# Mutating a nanobody against a PASTA domain-containing protein from Rhizocola hellebori

Target sequence: MPDLVGRKFQEARQQAFDKRLGVTVKFDEPANGKPAGTVMRTIPEAKEFVWPGLTVVLHVAGPPLKLSVPPLAGKTCTEGKDILVNAGFRVTYPNQNKGTVSKTEPPAFTELKWNDEVQLYCAAS

Starting nanobody, numbered sequentially rather than by an antibody scheme: QVQLQESGGGLVQAGGSLRLSCAASGRTSSLSYVGWFRQAPGKEREFVAAVEWSGGSTYYADSVKGRFTISRDNAKNTVFLQMNSLKPEDTAVYYCAGLENVDYIFSLSYFKYWGKGTQVTVSS

Backbone model:
């Protein structure tokens, strides 16, 4: 388990994804003088053994940050879903979940809050 | 390493048009997107439009779709925002902003380069 405490939660999620770990983010720690969005603790703790496919929990300081829907032009829906979940959004599929990304609703660059819904529209390949 | 400079703001009557320009200089090849944001007095800064620097894909906020068009002049490293059918609600300072990378973690704080802004005022 990498040591993610003290990092911004976006960086910590990316580092966990680079190690093939799933991530759950909880904004449930008092800030105690730390900037909002700081990872305060993890489950499992740093340096514990983990293996690919494990979902880890990041406990993060402060209220949820404002997040922006990433642009997904040229991505497959599998890639797009992973990008949206990593960005902190809840993904739903209004039509189908296979193929390439045709659009999102709300559109790219829209400011949302953590765990807000993003509808991922997919075109058959 | 990228500098952005806005121009073309001003005062216009409702229903009128303005064209904003954003001139990019420096290491412009590092840009992935250039966009326009606006901030009205007493409100938070909001997204208006963006264009993919090399690929040309465009994105618009719902509030401006059909009225605003973003484009890029490939030869001049300049991004334009054509604003038609302007309303008093469009009154704001408009900022050009540049994004270098689209990472797995995305937020508006990842727009690294910002212009100083240009005022647009739409009178009723």
């Amino acid at each position: 388990m990498p040591d993610l405490v003290g990092r911004k939660f976006q960086e910590a999620r990316q580092q966990a994804f680079d190690k093939r770990l799933g991530v759950t983010v909880k904004f449930d720690e008092p800030a105690n003088g730390k900037p909002a969005g700081t990872v305060m603790r993890t489950i499992p703790e740093a340096k514990e053994f983990v293996w690919p496919g494990l979902t880890v929990v990041l406990h993060v300081a402060g209220p949820p940050l404002k997040l922006s829907v990433p642009p997904l032009a040229g991505k497959t829906c599998t890639e797009g879903k992973d990008i949206l979940v990593n960005a902190g959004f809840r993904v739903t599929y209004p039509n189908q979940n296979k193929g390439t990304v045709s659009k999102t609703e709300p559109p790219a660059f829209t400011e949302l809050k953590w765990n807000d819904e993003v509808q991922l529209y997919c075109a058959a390949s | 390493q990228v500098q952005l400079q806005e121009s073309g703001g001003g005062l216009v009557q409702a229903g009128g048009s303005l064209r904003l320009s954003c001139a990019a200089s420096g290491r412009t090849s590092s840009l992935s997107y250039v966009g326009w944001f606006r901030q009205a007095p007493g409100k938070e800064r909001e997204f208006v439009a963006a264009v993919e620097w090399s690929g040309g894909s465009t994105y618009y906020a719902d509030s401006v779709k059909g009225r605003f068009t973003i484009s890029r002049d490939n030869a001049k490293n300049t991004v334009f925002l054509q604003m038609n059918s302007l309303k008093p609600e469009d009154t704001a300072v408009y900022y050009c902003a540049g994004l270098e990378n689209v990472d797995y973690i995305f937020s508006l704080s990842y727009f690294k380069y910002w212009g100083k802004g240009t005022q647009v005022t739409v009178s009723s």

All structures and binding outcomes here were computed, and none was measured in an assay.

## Round 1: Leu99 to Thr

Changing Leu99 to Thr in the binder's CDR3 left predicted binding about the same. A smaller, polar side chain replaced a hydrophobic one, but neither design could be placed reliably on the target, so there were no contacts to compare. The starting nanobody remained the incumbent, the best design so far.

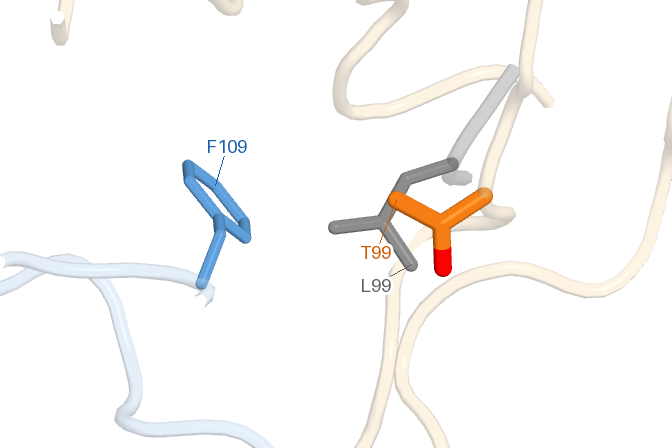
Leu99 to Thr is shown near the target's Phe109, with the old side chain gray, the new one orange and target residues blue. The close-ups each come from a single predicted structure, whose polar contacts are dashed; only those that persist from model to model count as bonds in the text.

## Round 2: Ala50 to Phe, Tyr104 to Gln, Ile105 to Thr, Leu108 to Arg

This set, one mutation in CDR2 and three in CDR3, was computed to be unfavorable and was dropped. It added bulk at position 50 and made three hydrophobic side chains polar or charged. The binding orientation stayed uncertain, so contacts could not explain the loss.

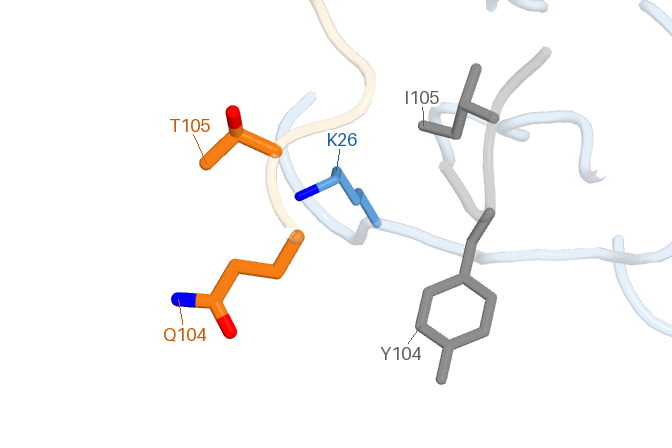
Ile105 to Thr and Tyr104 to Gln are shown on superposed binders with the target's Lys26.

## Round 3: Ser29 to Phe, Ile105 to Val, Lys112 to Asp

With one mutation in CDR1 and two in CDR3, predicted binding was essentially unchanged. The variant could be placed on the target, but Val105 only grazed the target's Asn86, while Phe29 and Asp112 found no consistent partner. The incumbent stayed.

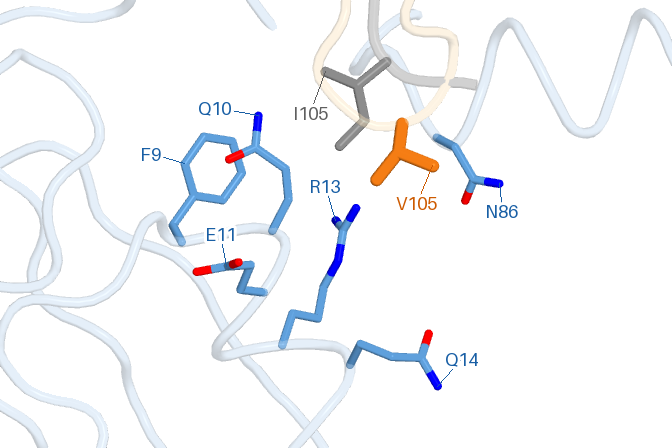
Ile105 to Val is shown with target residues including Phe9, Gln10 and Asn86.

## Round 4: Ser57 to Thr, Ile105 to Val, Phe106 to Asp, Tyr110 to Trp

These CDR2 and CDR3 mutations were together expected neither to help nor to hurt, and were not kept. The most drastic exchanged the ring at position 106 for a negative charge, but no dependable model of the complex emerged to show its effect.

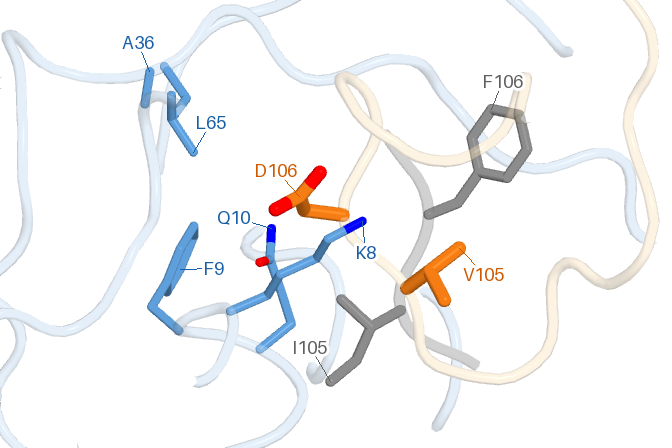
Phe106 to Asp and Ile105 to Val are shown on superposed binders near the target's Lys8, Phe9 and Gln10.

## Round 5: Tyr33 to Gly, Ser57 to Thr, Phe111 to Arg

This variant, with a mutation in each CDR, was predicted to bind more weakly and was set aside. It lost two aromatic rings, which may have removed useful packing surface, although its placement was too uncertain to confirm that.

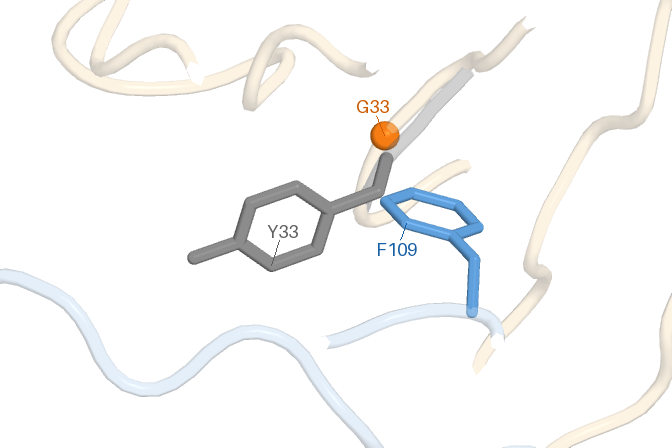
Tyr33 to Gly is shown on superposed binders with the target's Phe109.

## Round 6: Ser57 to Arg, Tyr104 to Phe, Phe111 to Tyr

Predicted binding was weaker after these mutations, and the incumbent held. CDR2 gained a positive charge, while one CDR3 ring lost a hydroxyl and another gained one. No trustworthy contacts were available to say which mattered.

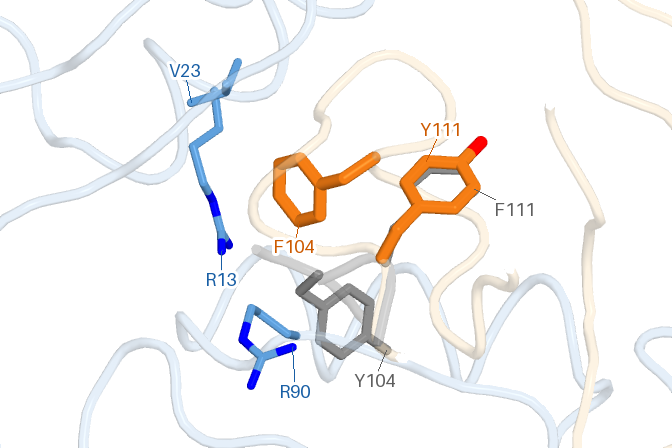
Tyr104 to Phe and Phe111 to Tyr are shown on superposed binders with the target's Arg13, Val23 and Arg90.

## Round 7: Tyr59 to Trp, Ile105 to Arg, Leu108 to Asp, Phe111 to Arg

This combination was predicted to diminish binding and was discarded. It enlarged a CDR2 ring and put charges at three hydrophobic CDR3 positions. Charged groups are costly to bury, a possible cause that the unresolved binding mode left untested.

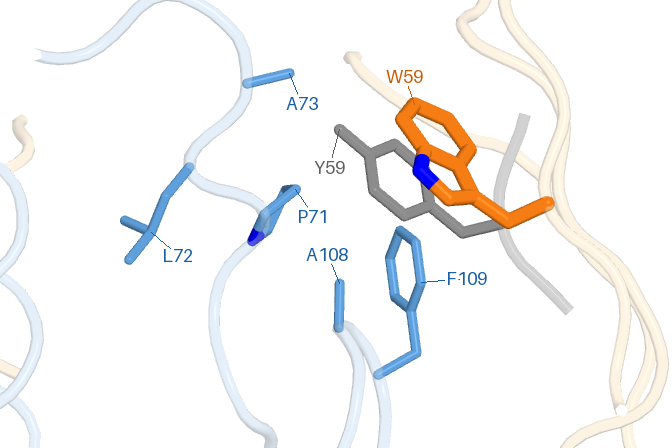
Tyr59 to Trp is shown with target residues including Pro71, Ala73 and Phe109.

## Round 8: Tyr59 to Phe

On its own, Tyr59 to Phe in CDR2 made little difference to predicted binding and was not adopted. It kept the ring and removed the hydroxyl. Since neither design docked convincingly, the result said little about that hydroxyl's value in a formed interface.

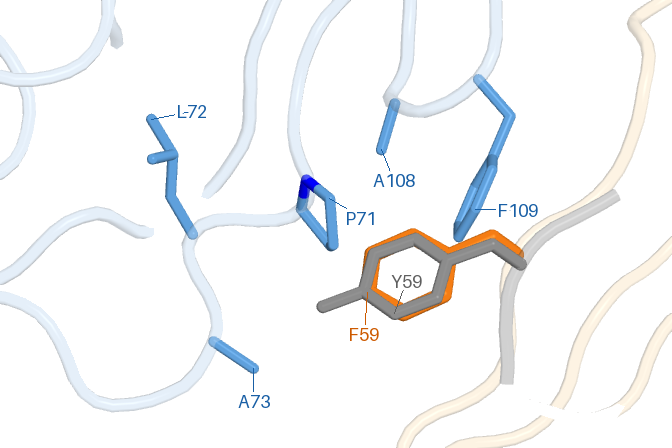
Tyr59 to Phe is shown beside the target's Pro71, Ala73, Ala108 and Phe109.

## Round 9: Val34 to Ile

Val34 to Ile in CDR1 was computed to be roughly neutral. This position usually points into a nanobody's core, where an extra carbon would offer the target nothing directly. The pose stayed undefined, and Val34 was retained.

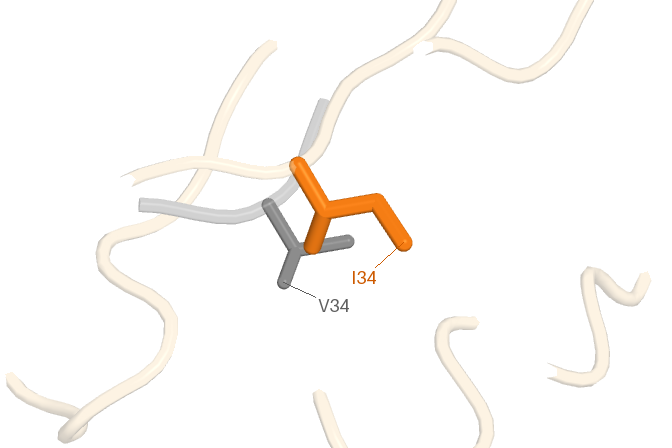
Val34 to Ile is shown with no target residue close enough to draw.

## Round 10: Tyr33 to Arg, Tyr110 to Ser, Phe111 to Pro

Replacing these three aromatic residues in CDR1 and CDR3 was expected to hurt, so the incumbent stood. As in round 5, the rings at 33 and 111 were both lost, and proline may also have constrained the backbone. Without a credible pose, both explanations remained guesses.

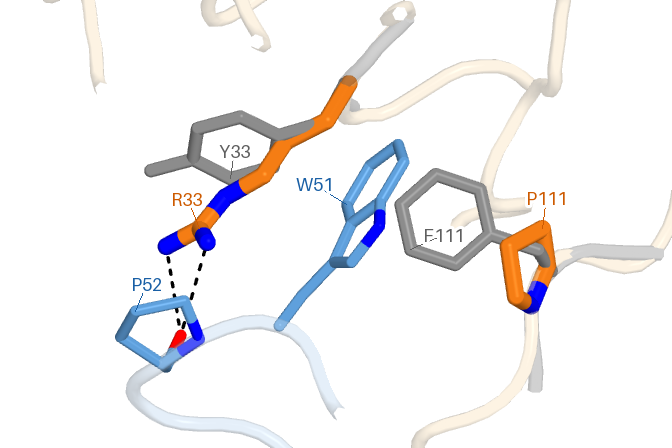
Tyr33 to Arg and Phe111 to Pro are shown on superposed binders with the target's Trp51 and Pro52.

## Round 11: Phe106 to Val

Predicted binding hardly moved when Phe106 in CDR3 became Val. The side chain shrank but stayed hydrophobic, and neither version had a well-defined interface in which to judge the difference. Phe106 was kept.

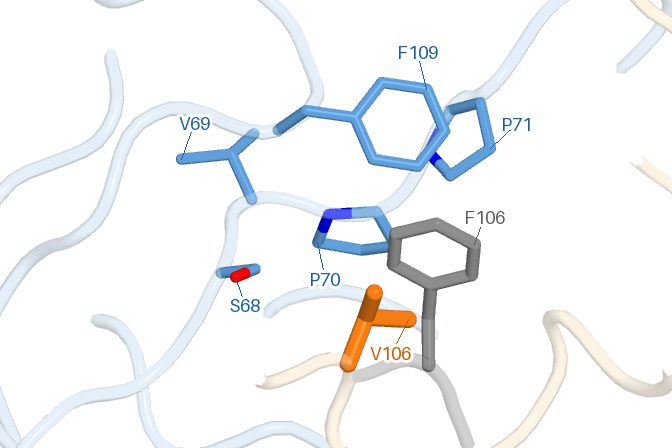
Phe106 to Val is shown with the target's Ser68 through Pro71 and Phe109.

## Round 12: Trp53 to Thr

Trp53 to Thr in CDR2 was predicted to boost binding, and this variant became the incumbent. The nanobody now had a defined pose, with CDR3's Val102 against the target's Pro71 and Tyr104 against the target's Asn86.

Thr53 itself made no lasting contact with the target, so its contacts did not explain the gain. The bulky tryptophan may have obstructed this approach or shaped CDR2 differently.

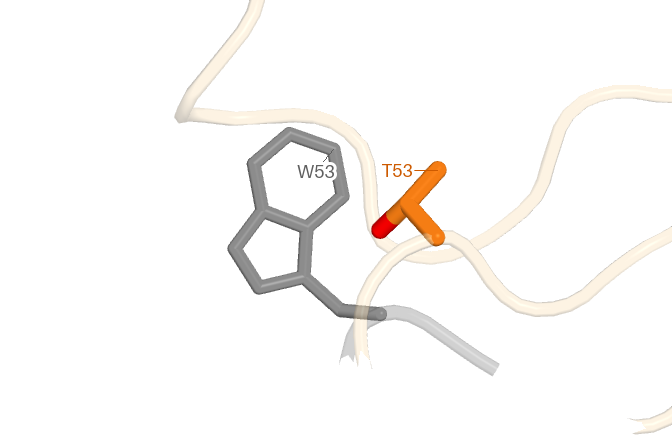
Trp53 to Thr is shown with no target residue near enough to include.

## Round 13: Val102 to Ile, Asp103 to Asn, Tyr104 to Ile, Tyr110 to Asp

With these four CDR3 mutations, predicted binding was stronger, and all were carried forward. Ile102 rested on the target's Pro71 as valine had, with one more carbon to offer the nonpolar ring. Ile104 kept tyrosine's contact with the target's Asn86 and also reached Gln10, both helix residues.

Positions 103 and 110 had no stable target contact before or after. A better fit of the two isoleucines was a plausible cause, but no variant isolated either.

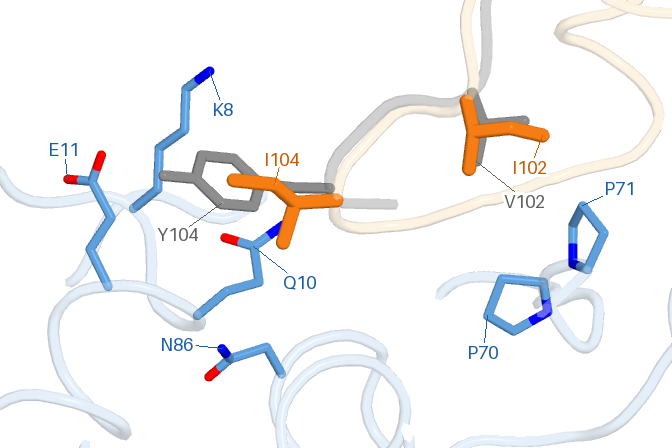
Tyr104 to Ile and Val102 to Ile are shown with target residues including Gln10, Pro71 and Asn86.

## Round 14: Tyr33 to Trp, Ser57 to Leu, Tyr59 to Met, Ile102 to Val

Spanning all three CDRs, these mutations were computed to be highly unfavorable and were rejected. The variant no longer had a reliable pose.

In the incumbent, Tyr33 lay against the target's Pro71 and Phe109, Ile102 met Pro71, and Ser57 brushed Ala73. Tyr59 covered the target's Pro71, Ala108 and Phe109 and hydrogen-bonded to the backbone of Ala73. Methionine lacks both the ring and the hydroxyl, and tryptophan may have crowded the same patch. Valine had already been compatible with the pose in round 12, making it a less likely cause.

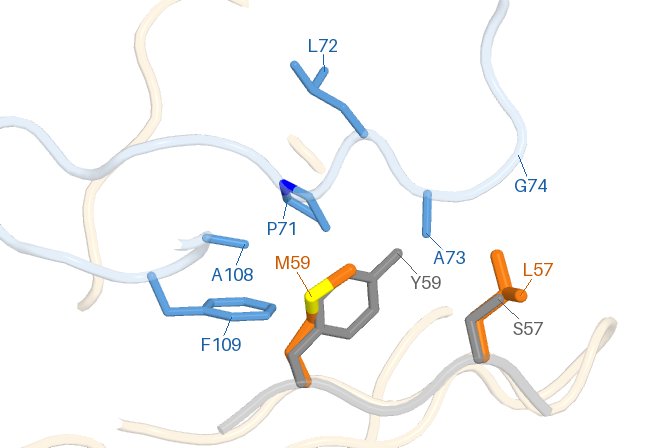
Tyr59 to Met and Ser57 to Leu are shown with the target's Pro71 through Gly74, Ala108 and Phe109.

## Round 15: Tyr59 to Phe, Phe106 to Leu, Ser107 to Tyr

This CDR2 and CDR3 variant was predicted to bind far more weakly, and the incumbent remained. Its position on the target became uncertain.

Phe59 could not supply tyrosine's hydrogen bond to the target's Ala73. Phe106 had paired its backbone with that of the target's Ser68 and nestled against Ser68, Val69, Pro70 and Phe109, a surface leucine might fill less well. Tyr107 added bulk where serine had only skimmed the target's Lys66 and Ser68. Any of these could have contributed, since the neutral Tyr59 to Phe of round 8 had no established interface to disturb.

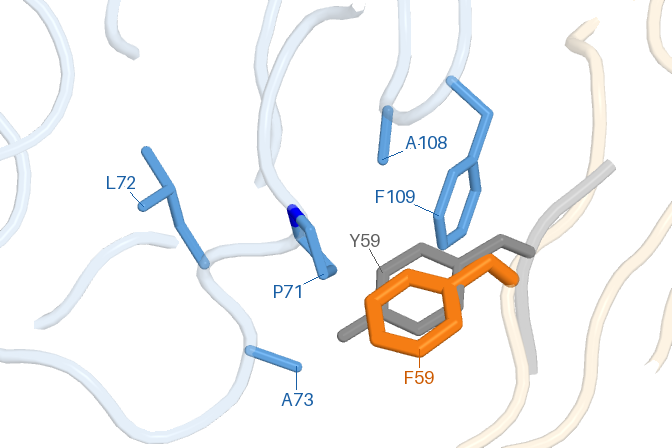
Tyr59 to Phe is shown among target residues including Pro71, Ala73 and Phe109.

## Round 16: Tyr59 to Met, Ile102 to Trp, Phe106 to Val, Phe111 to Tyr

Predicted binding was much weaker with these CDR2 and CDR3 mutations, and none was kept. The defined pose disappeared again.

The incumbent's Tyr59, Phe106 and Phe111 all touched the target's Phe109. The variant removed two of those rings, added a hydroxyl to the third, and put a much larger residue where Ile102 had met the target's Pro71. Disruption of this hydrophobic cluster was the likely cause, though blame could not be divided.

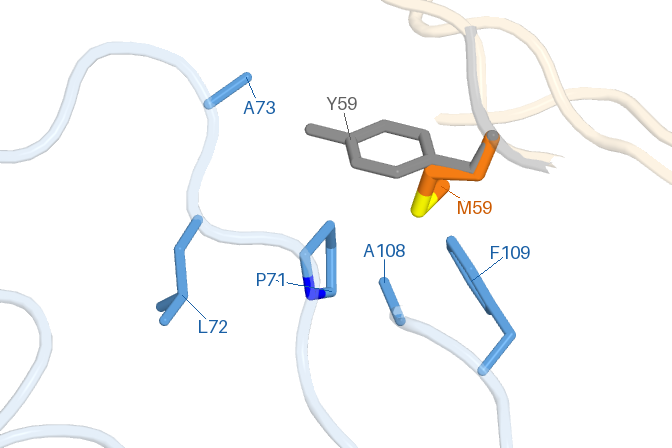
Tyr59 to Met is overlaid on the earlier design's pose beside the target's Pro71, Ala73 and Phe109.

## Round 17: Gly55 to Ser, Ser57 to Tyr, Ser107 to Thr

Together these mutations were predicted to boost binding, and the variant became the incumbent. In CDR2, Ser57 had scarcely reached the target's Ala73, whereas Tyr57 lay against both Ala73 and Gly74. Such small residues leave the backbone accessible to a flat ring. The binder's Tyr59 also gained packing against Ala73.

In CDR3, Thr107 kept light contact with the target's Lys66 and Ser68 and added Leu67. Position 55 had no persistent contact as either residue. The new packing made Tyr57 the most plausible contributor, but it was not tested alone.

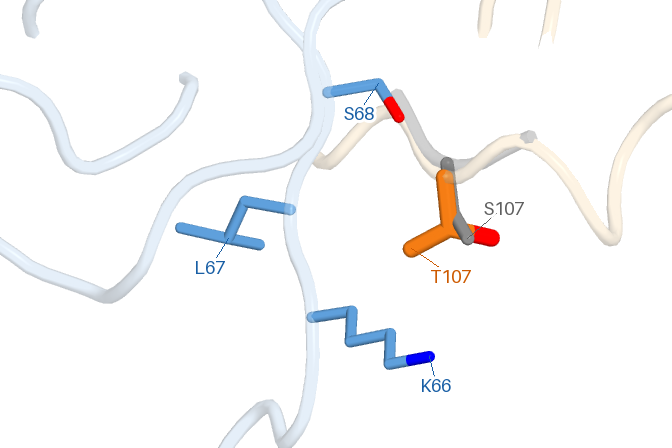
Ser107 to Thr is shown with the target's Lys66, Leu67 and Ser68.

## Round 18: Phe106 to Asp

Phe106 to Asp in CDR3 was predicted to diminish binding sharply and was rejected. The nanobody shifted, and Asp106 formed a salt bridge with the target's Lys8. Gone were phenylalanine's backbone hydrogen bond with the target's Ser68 and its packing on Ser68, Val69, Pro70 and Phe109. The binder's Leu108 also lost its backbone hydrogen bond to Ser68.

A carboxylate suits that largely nonpolar surface poorly, and the ring had probably held the neighboring backbone in place. Substitutions here in rounds 4 and 11 may have escaped a penalty because this interface had not yet formed.

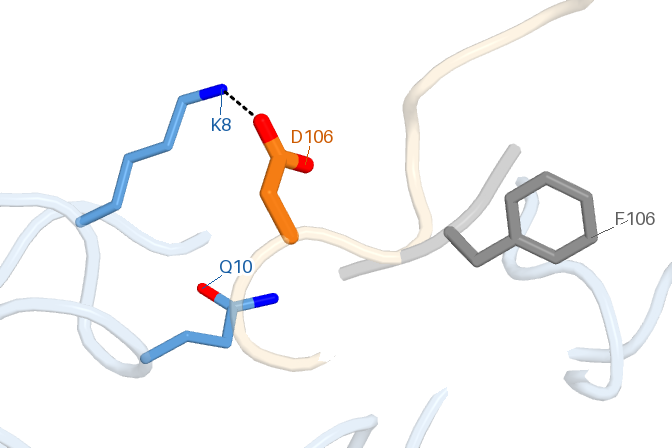
Phe106 to Asp is shown on superposed binders with the target's Lys8 and Gln10.

## The best design

The round 17 variant was the best overall: QVQLQESGGGLVQAGGSLRLSCAASGRTSSLSYVGWFRQAPGKEREFVAAVETSSGYTYYADSVKGRFTISRDNAKNTVFLQMNSLKPEDTAVYYCAGLENINIIFTLSDFKYWGKGTQVTVSS

It carried Trp53 to Thr, Gly55 to Ser, Ser57 to Tyr, Val102 to Ile, Asp103 to Asn, Tyr104 to Ile, Ser107 to Thr and Tyr110 to Asp. It was predicted to bind far more tightly than the starting nanobody, although the modelled interface was only moderately confident.

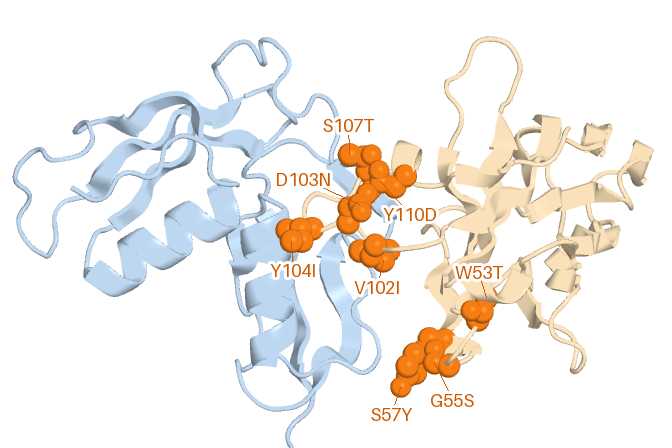
The final complex is shown with the target pale blue, the binder pale orange and side chains that differ from the start as orange spheres.

## What the predictions favored for this target

The predictions favored a hydrophobic, largely aromatic surface around the target's Phe109 and Pro71. The binder's Tyr33, Phe47, Ala50, Tyr59, Phe106, Leu108 and Phe111 met Phe109, while Tyr33, Tyr59 and Ile102 met Pro71. Phe106 had the clearest individual support, and it and Leu108 also hydrogen-bonded through their backbones to the target's strand at Ser68.

In CDR2, the favored residues were tyrosine at 59, with its hydroxyl bonded to the target's Ala73 backbone, tyrosine at 57 over Ala73 and Gly74, and threonine rather than tryptophan at 53. In CDR3, isoleucines at 104 and 105 covered the target's helix residues Gln10, Asn86 and Phe9, and a small residue fitted at 107.

At the rim, the binder's framework Glu44 formed a salt bridge with the target's Lys66 but lay near its Glu111, and the binder's Asp62 lay near the target's Glu105. Relieving those like-charge pairs remained untested.

The predictions argued against a negative charge at 106, even one that found a salt bridge. They also disfavored combinations that replaced Tyr59 while enlarging residue 33, 102 or 107. Neutral results obtained before a pose had formed were a poor guide to what the interface would tolerate.